# Fitting a nanobody to an S24/S26 peptidase domain

A phenylalanine on a strand of the target lies among several side chains of the starting nanobody. The target is a peptidase S24/S26A/S26B/S26C domain-containing protein from an Actinomycetes bacterium. Every structure and binding effect here is a model's estimate, presumably reasonable but never measured.

Target sequence: MTALTTIQIIGPSMEPCLRNNDVWVAKPGKVAHPGQIIVFREPGRPELLSVKRIDRATTDGWWVVADNPVGAIDSEQFGAVPFDAVVARLLFRIRPLFRRS

Starting nanobody: QVQLVESGGGLVQPGGSLRLSCAASGFTFSDHYMNWYRQVPGQGLEWVTSIDTDGDTVYADSVKGRFTVSRDNPKSTVSLQMNSLKPEDTGVYYCMALDEDDYDYPHWGQGTQVTVSS

Numbering runs sequentially along each chain, with no antibody scheme. That phenylalanine is target F92, touched by binder Y33, N35, S50, L98 and Y103. Nearby, binder CDR2 meets target L4 and K27, while the framework meets target T6, I94 and L97. All edits are to the binder, and each design is compared with the working design, the best so far.

## Design 1

Problem: S50 in CDR2 and Y103 in CDR3 both rest against target F92. What do S50->A and Y103->P do?

Solution: The predicted effect is positive, and both edits enter the working design. A50 keeps the contact, while P103 only grazes target L91 and F92. A methyl may suit the aromatic ring better than a hydroxyl, and proline may steady the loop, but their contributions cannot be separated.

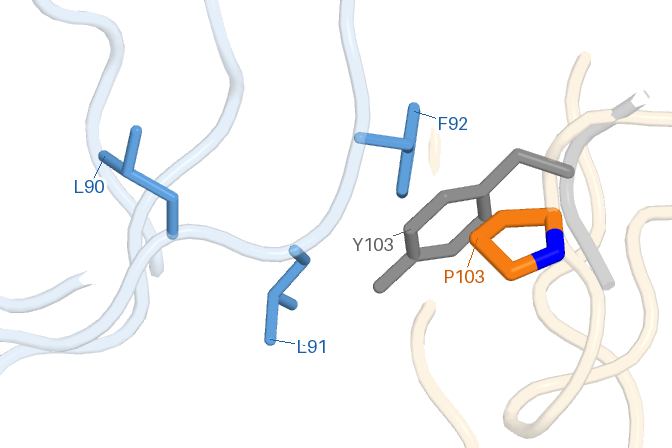
Y103->P near target L90, L91 and F92, with the old side chain gray, the new one orange and the target blue. Each close-up shows one of several predicted models, with close polar atoms joined by dashes; some don't hold up in repeat predictions, and the text doesn't count them.

## Design 2

Problem: In CDR2, D52 touches target L4, D56 touches target M1 and L4, and both form salt bridges with target K27. How do D52->W and D56->Q fare?

Solution: The design is far less likely to bind, by the model, which finds no reliable placement for it. Removing negative charge beside the lysine while adding a bulky ring is a plausible cause.

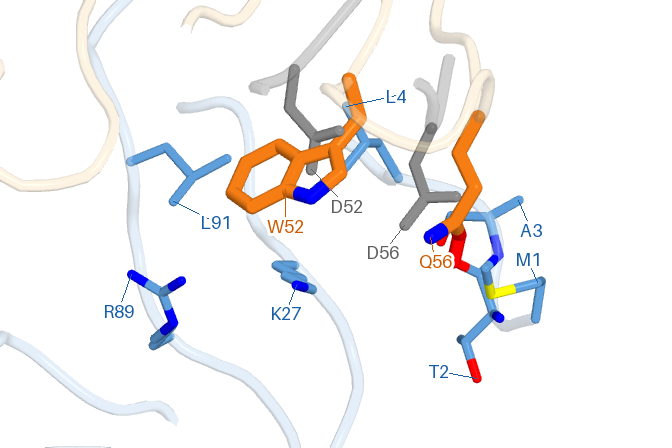
D52->W and D56->Q near target M1, L4 and K27.

## Design 3

Problem: In CDR3, L98 lies against target F92, and P103 grazes target L91 and F92. What follows from L98->D and P103->S?

Solution: Binding is predicted to be much weaker. D98 hardly reaches F92, S103 makes no lasting contact, and binder N35 loses F92 too. A carboxylate is probably a poor substitute for leucine against a nonpolar ring.

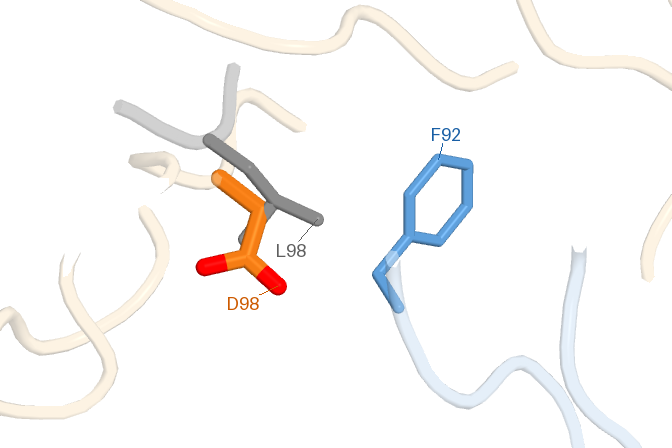
L98->D beside target F92.

## Design 4

Problem: Y33 in CDR1 covers target L91 and F92, and A50 touches F92. Do Y33->F and A50->G help or hurt?

Solution: They are expected to hurt. F33 keeps both neighbours, but G50 no longer holds F92. Losing the methyl may leave a gap, though the missing tyrosine hydroxyl could also matter.

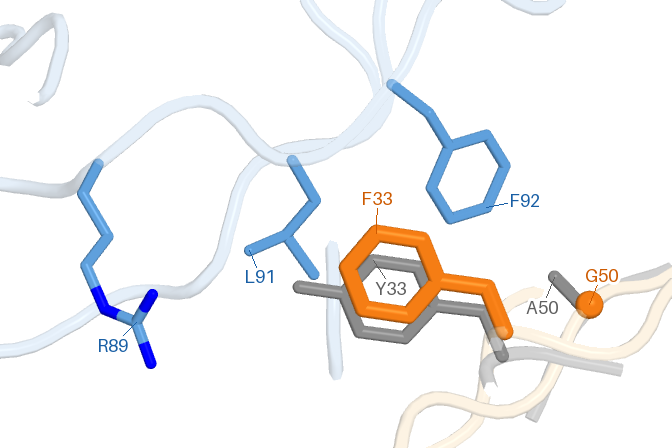
Y33->F and A50->G near target R89, L91 and F92.

## Design 5

Problem: Y33 contacts target L91 and F92, and L98 contacts F92. What is the effect of Y33->L with L98->N?

Solution: The predicted effect is strongly negative. L33 reaches both residues, but N98 only brushes F92. A new salt bridge from binder E100 to target R89 apparently cannot offset poorer nonpolar cover of the ring.

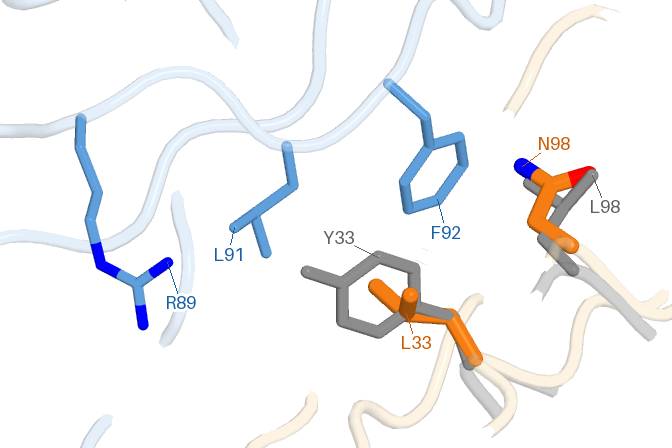
Y33->L and L98->N near target R89, L91 and F92.

## Design 6

Problem: A50 touches target F92, while D56 touches target M1 and L4 and pairs with target K27. How do A50->S and D56->H compare?

Solution: This design underperforms in silico. S50 still meets F92, but binder N35 does not. H56 lies against target T2 and L4 and hydrogen-bonds to the T2 backbone, giving up the salt bridge. The lost charge or the restored hydroxyl could be responsible.

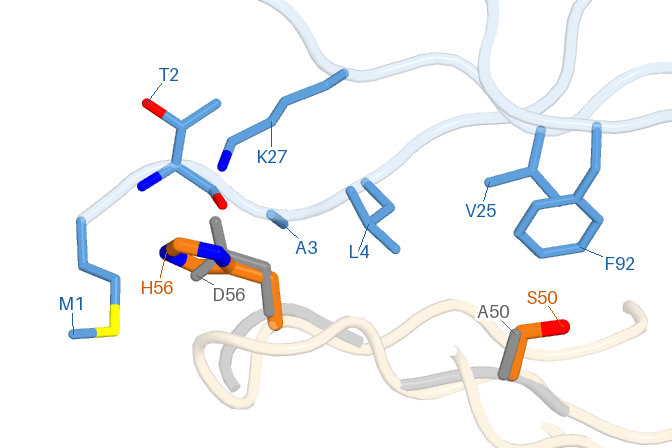
A50->S and D56->H near target T2, L4, K27 and F92.

## Design 7

Problem: D56 pairs with target K27, and V58, also in CDR2, sits against target L4, T5 and V25. What happens with D56->F and V58->L?

Solution: The nanobody is predicted to bind far more weakly. F56 touches target T2, L4 and K27 without a salt bridge, and L58 keeps valine's neighbours. Binder L45 gains target F98 while binder W47 loses target T6, suggesting that the added bulk shifts the fit.

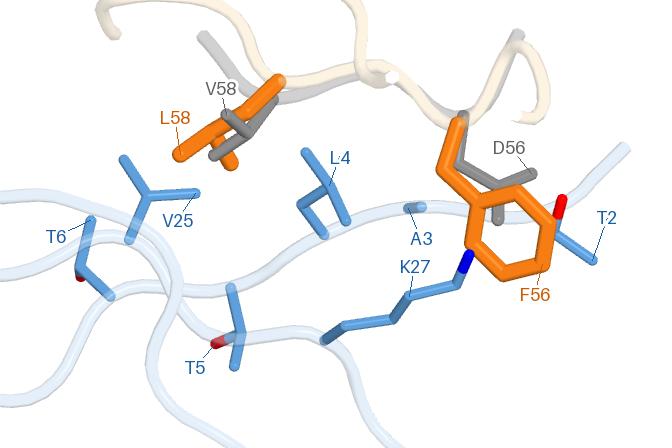
D56->F and V58->L near target T2, L4, T5, V25 and K27.

## Design 8

Problem: In CDR1, Y33 contacts target L91 and F92, and N35 contacts F92. What do Y33->A and N35->H bring?

Solution: They are expected to hurt badly. Both new residues touch F92, but A33 falls short of L91. Alanine probably covers too little surface, and histidine may crowd the space asparagine fills.

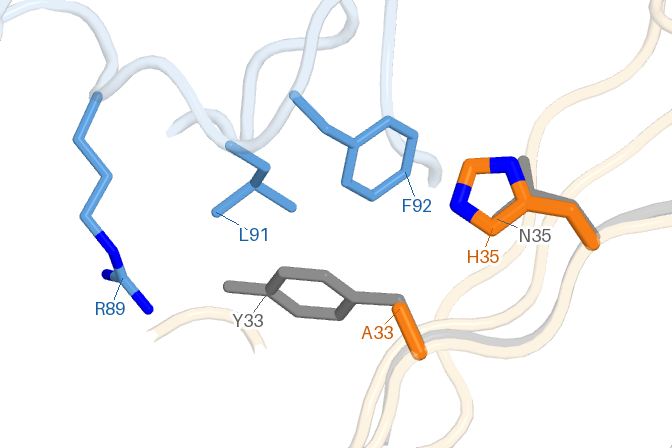
Y33->A and N35->H near target R89, L91 and F92.

## Design 9

Problem: Y33 rests on target L91 and F92, and D56 pairs with target K27. Which way do Y33->F and D56->Y move the prediction?

Solution: The predicted effect is negative. F33 keeps its contacts, Y56 lies against target T2, L4 and K27, and binder T57 gains a backbone hydrogen bond with T2. These additions seem not to repay the lost salt bridge or the hydroxyl at 33.

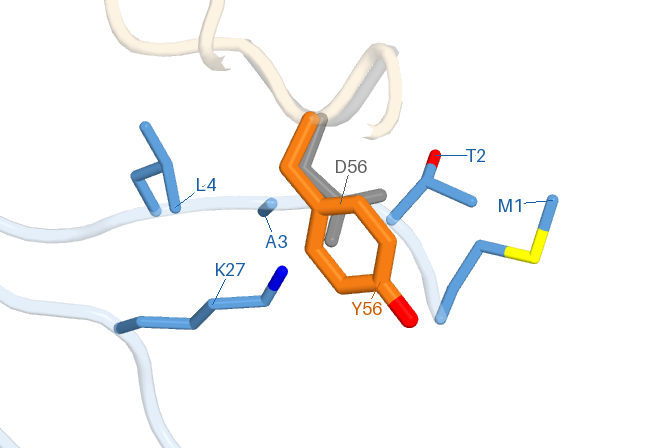
D56->Y near target T2, L4 and K27.

## Design 10

Problem: D56 pairs with target K27, and L98 lies against target F92. What results from D56->Y with L98->G?

Solution: By the model, binding becomes less likely. Y56 again touches target T2, L4 and K27 without charge pairing. G98 has no lasting contact, binder Y33 loses target L91, and binder N35 loses F92. Leucine may therefore help seat its neighbours.

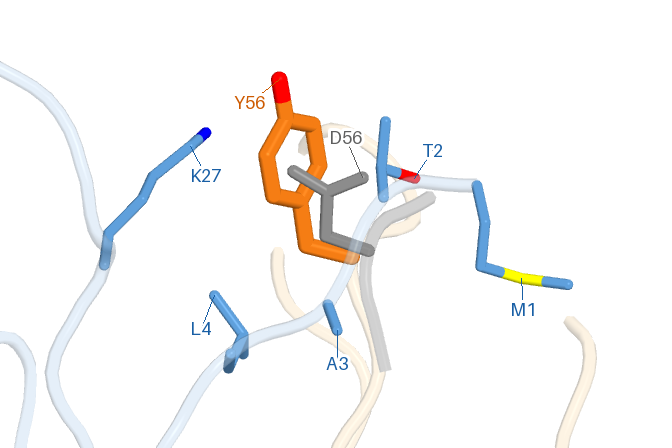
D56->Y beside target M1, T2, A3, L4 and K27.

## Design 11

Problem: Neither D101 nor P106 in CDR3 touches the target consistently. What do D101->Y and P106->G do?

Solution: The design outperforms in silico, and both edits are carried forward. Neither new residue makes a steady contact, so contacts do not explain the gain. A change in the loop's shape or charge is one possibility.

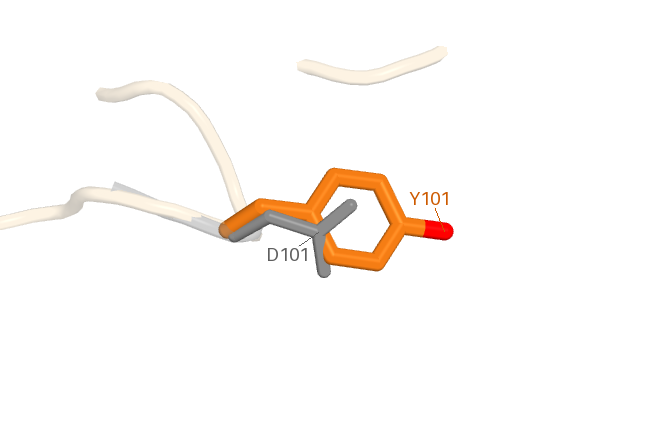
D101->Y, with no target residue close enough to draw.

## Design 12

Problem: Y33 covers target L91 and F92, with L98 also on F92. How do Y33->L and L98->M fare?

Solution: Weaker binding is predicted. Both residues touch F92, but L33 misses L91. Binder D56 gains target A3, and binder E100 pairs with target R89. Nonpolar character alone seems insufficient around F92, where shape may also count.

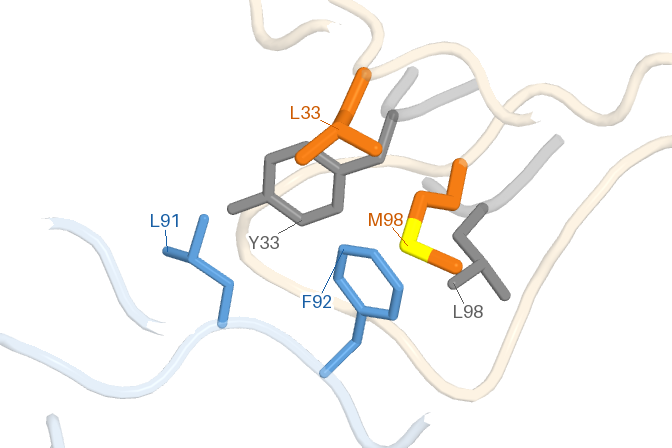
Y33->L and L98->M beside target L91 and F92.

## Design 13

Problem: D52 touches target L4 and pairs with target K27, while V58 contacts target L4, T5 and V25. What comes of D52->M and V58->S?

Solution: The design underperforms severely in silico, and its position on the target becomes uncertain. The edits remove both a charge and a branched nonpolar side chain, probably undermining the hold of CDR2.

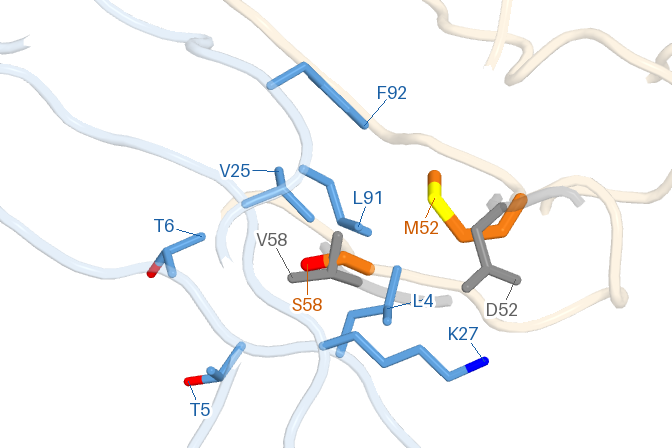
D52->M and V58->S near target L4, T5, V25 and K27.

## Design 14

Problem: Y33 contacts target L91 and F92, both of which P103 grazes. Do Y33->V and P103->A help or hurt?

Solution: They are expected to hurt a great deal. V33 retains only F92, and A103 has no stable contact. Valine may be too short, and losing proline may loosen CDR3.

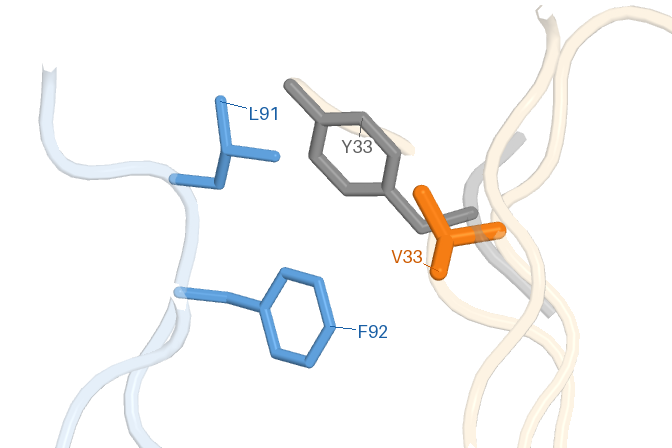
Y33->V beside target L91 and F92.

## Design 15

Problem: Y33 lies on target L91 and F92, and D54 in CDR2 forms a salt bridge with target K27. What do Y33->W and D54->L do?

Solution: The predicted effect is negative. W33 keeps both contacts, whereas L54 only skims target M1 and K27. The lost charge is a likely cause, although tryptophan's bulk may contribute.

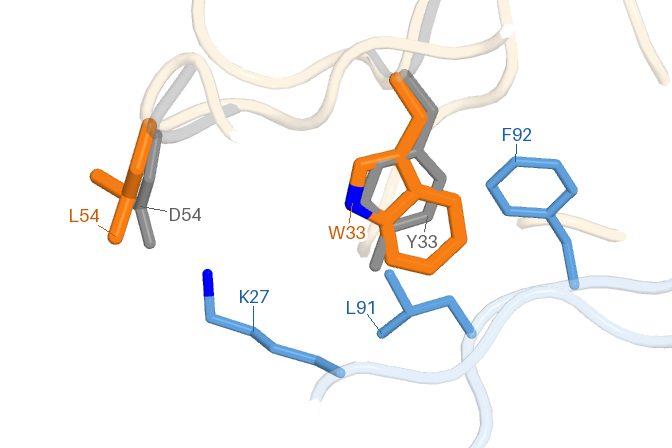
Y33->W and D54->L near target K27, L91 and F92.

## Design 16

Problem: D54 pairs with target K27, and E100 in CDR3 has no steady contact. What follows from D54->E and E100->D?

Solution: The nanobody is predicted to bind more tightly, and this becomes the working design. E54 keeps the salt bridge, and D100 brushes target F92. Binder Y101 now lies against target C17 and W24, and binder Y37 regains a hydrogen bond to the backbone of target I94. CDR3 seems to settle differently, though neither edit can be credited alone.

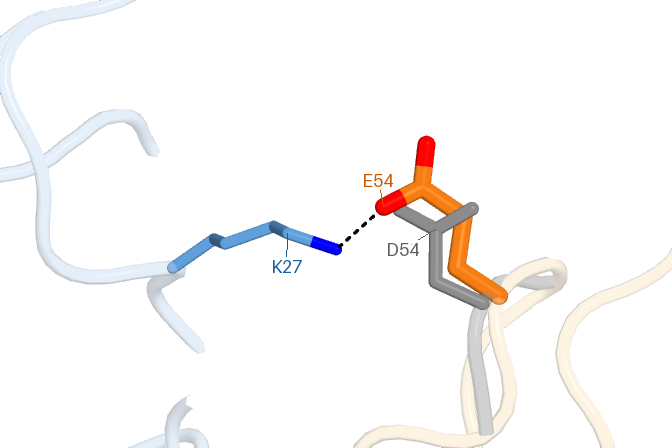
D54->E beside target K27.

## Design 17

Problem: D52 touches target L4 and pairs with target K27, while P103 now rests on target R93 and L97. How do D52->W and P103->T fare?

Solution: The design is much less likely to bind, by the model. W52 touches target L4, K27 and L91 but forms no salt bridge. T103 stays against L97 and hydrogen-bonds to its backbone and to R93. Meanwhile, binder Y33 loses L91 and binder Y37 loses its bond to target I94. The new contacts probably cannot replace the charge and the loop's rigidity.

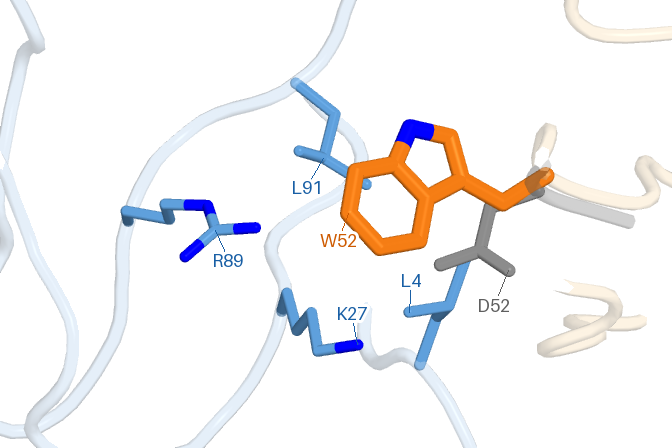
D52->W near target L4, K27, R89 and L91.

## Design 18

Problem: Y33 contacts target L91 and F92. Y101 lies against target C17, W24 and F92 and shares a backbone hydrogen bond with target R93. What do Y33->H and Y101->W do?

Solution: The predicted effect is roughly neutral, and the working design stays as it is. H33 touches only F92, W101 keeps all the tyrosine's contacts, and binder W108 gains target F98. Both rings may be tolerated, or their effects may cancel.

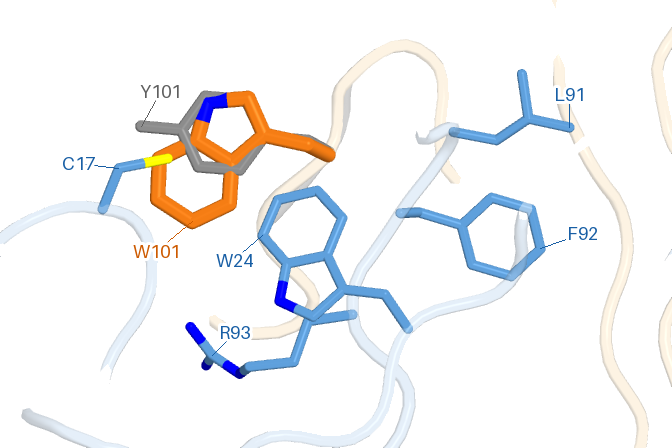
Y101->W near target C17, W24, L91, F92 and R93.

## What the predictions favor

Design 16 is the best overall, carrying S50->A, D54->E, E100->D, D101->Y, Y103->P and P106->G. It far outperforms the starting nanobody in silico, and its interface is modelled with confidence.

Final nanobody: QVQLVESGGGLVQPGGSLRLSCAASGFTFSDHYMNWYRQVPGQGLEWVTAIDTEGDTVYADSVKGRFTVSRDNPKSTVSLQMNSLKPEDTGVYYCMALDDYDPDYGHWGQGTQVTVSS

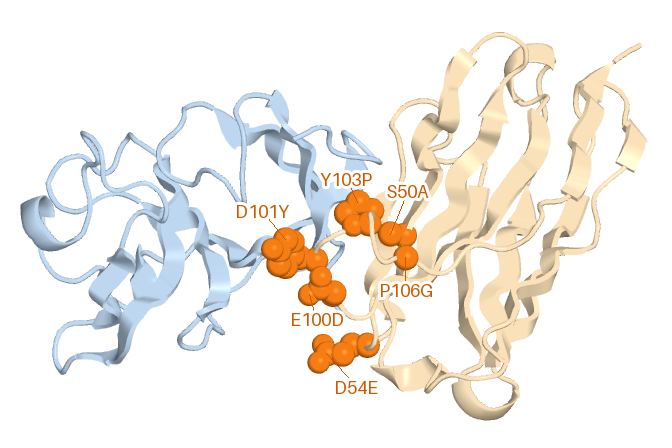
The final complex, with the target pale blue, the binder pale orange and the side chains that differ from the start as orange spheres.

Because the edits come in pairs, the preferences at single positions are inferences. Around target F92, the predictions favor close, largely nonpolar cover from binder Y33, A50 and L98, alongside N35. Histidine may also serve at 33. At target K27, they favor acids at binder 52, 54 and 56, with V58 fitting against target L4, T5 and V25.

In CDR3, they favor proline at 103 and an aromatic ring at 101 against target C17, W24 and F92. Binder D102 and D104 form salt bridges with target R93, and framework residues Y37, L45, W47 and W108 cover target I94 and L97, although none of these is varied here.

The predictions argue against neutralizing the acids around target K27, putting aliphatic side chains at binder 33, shrinking 98 or making it polar, and replacing the proline at 103. Extra contacts elsewhere are not predicted to make up for those losses.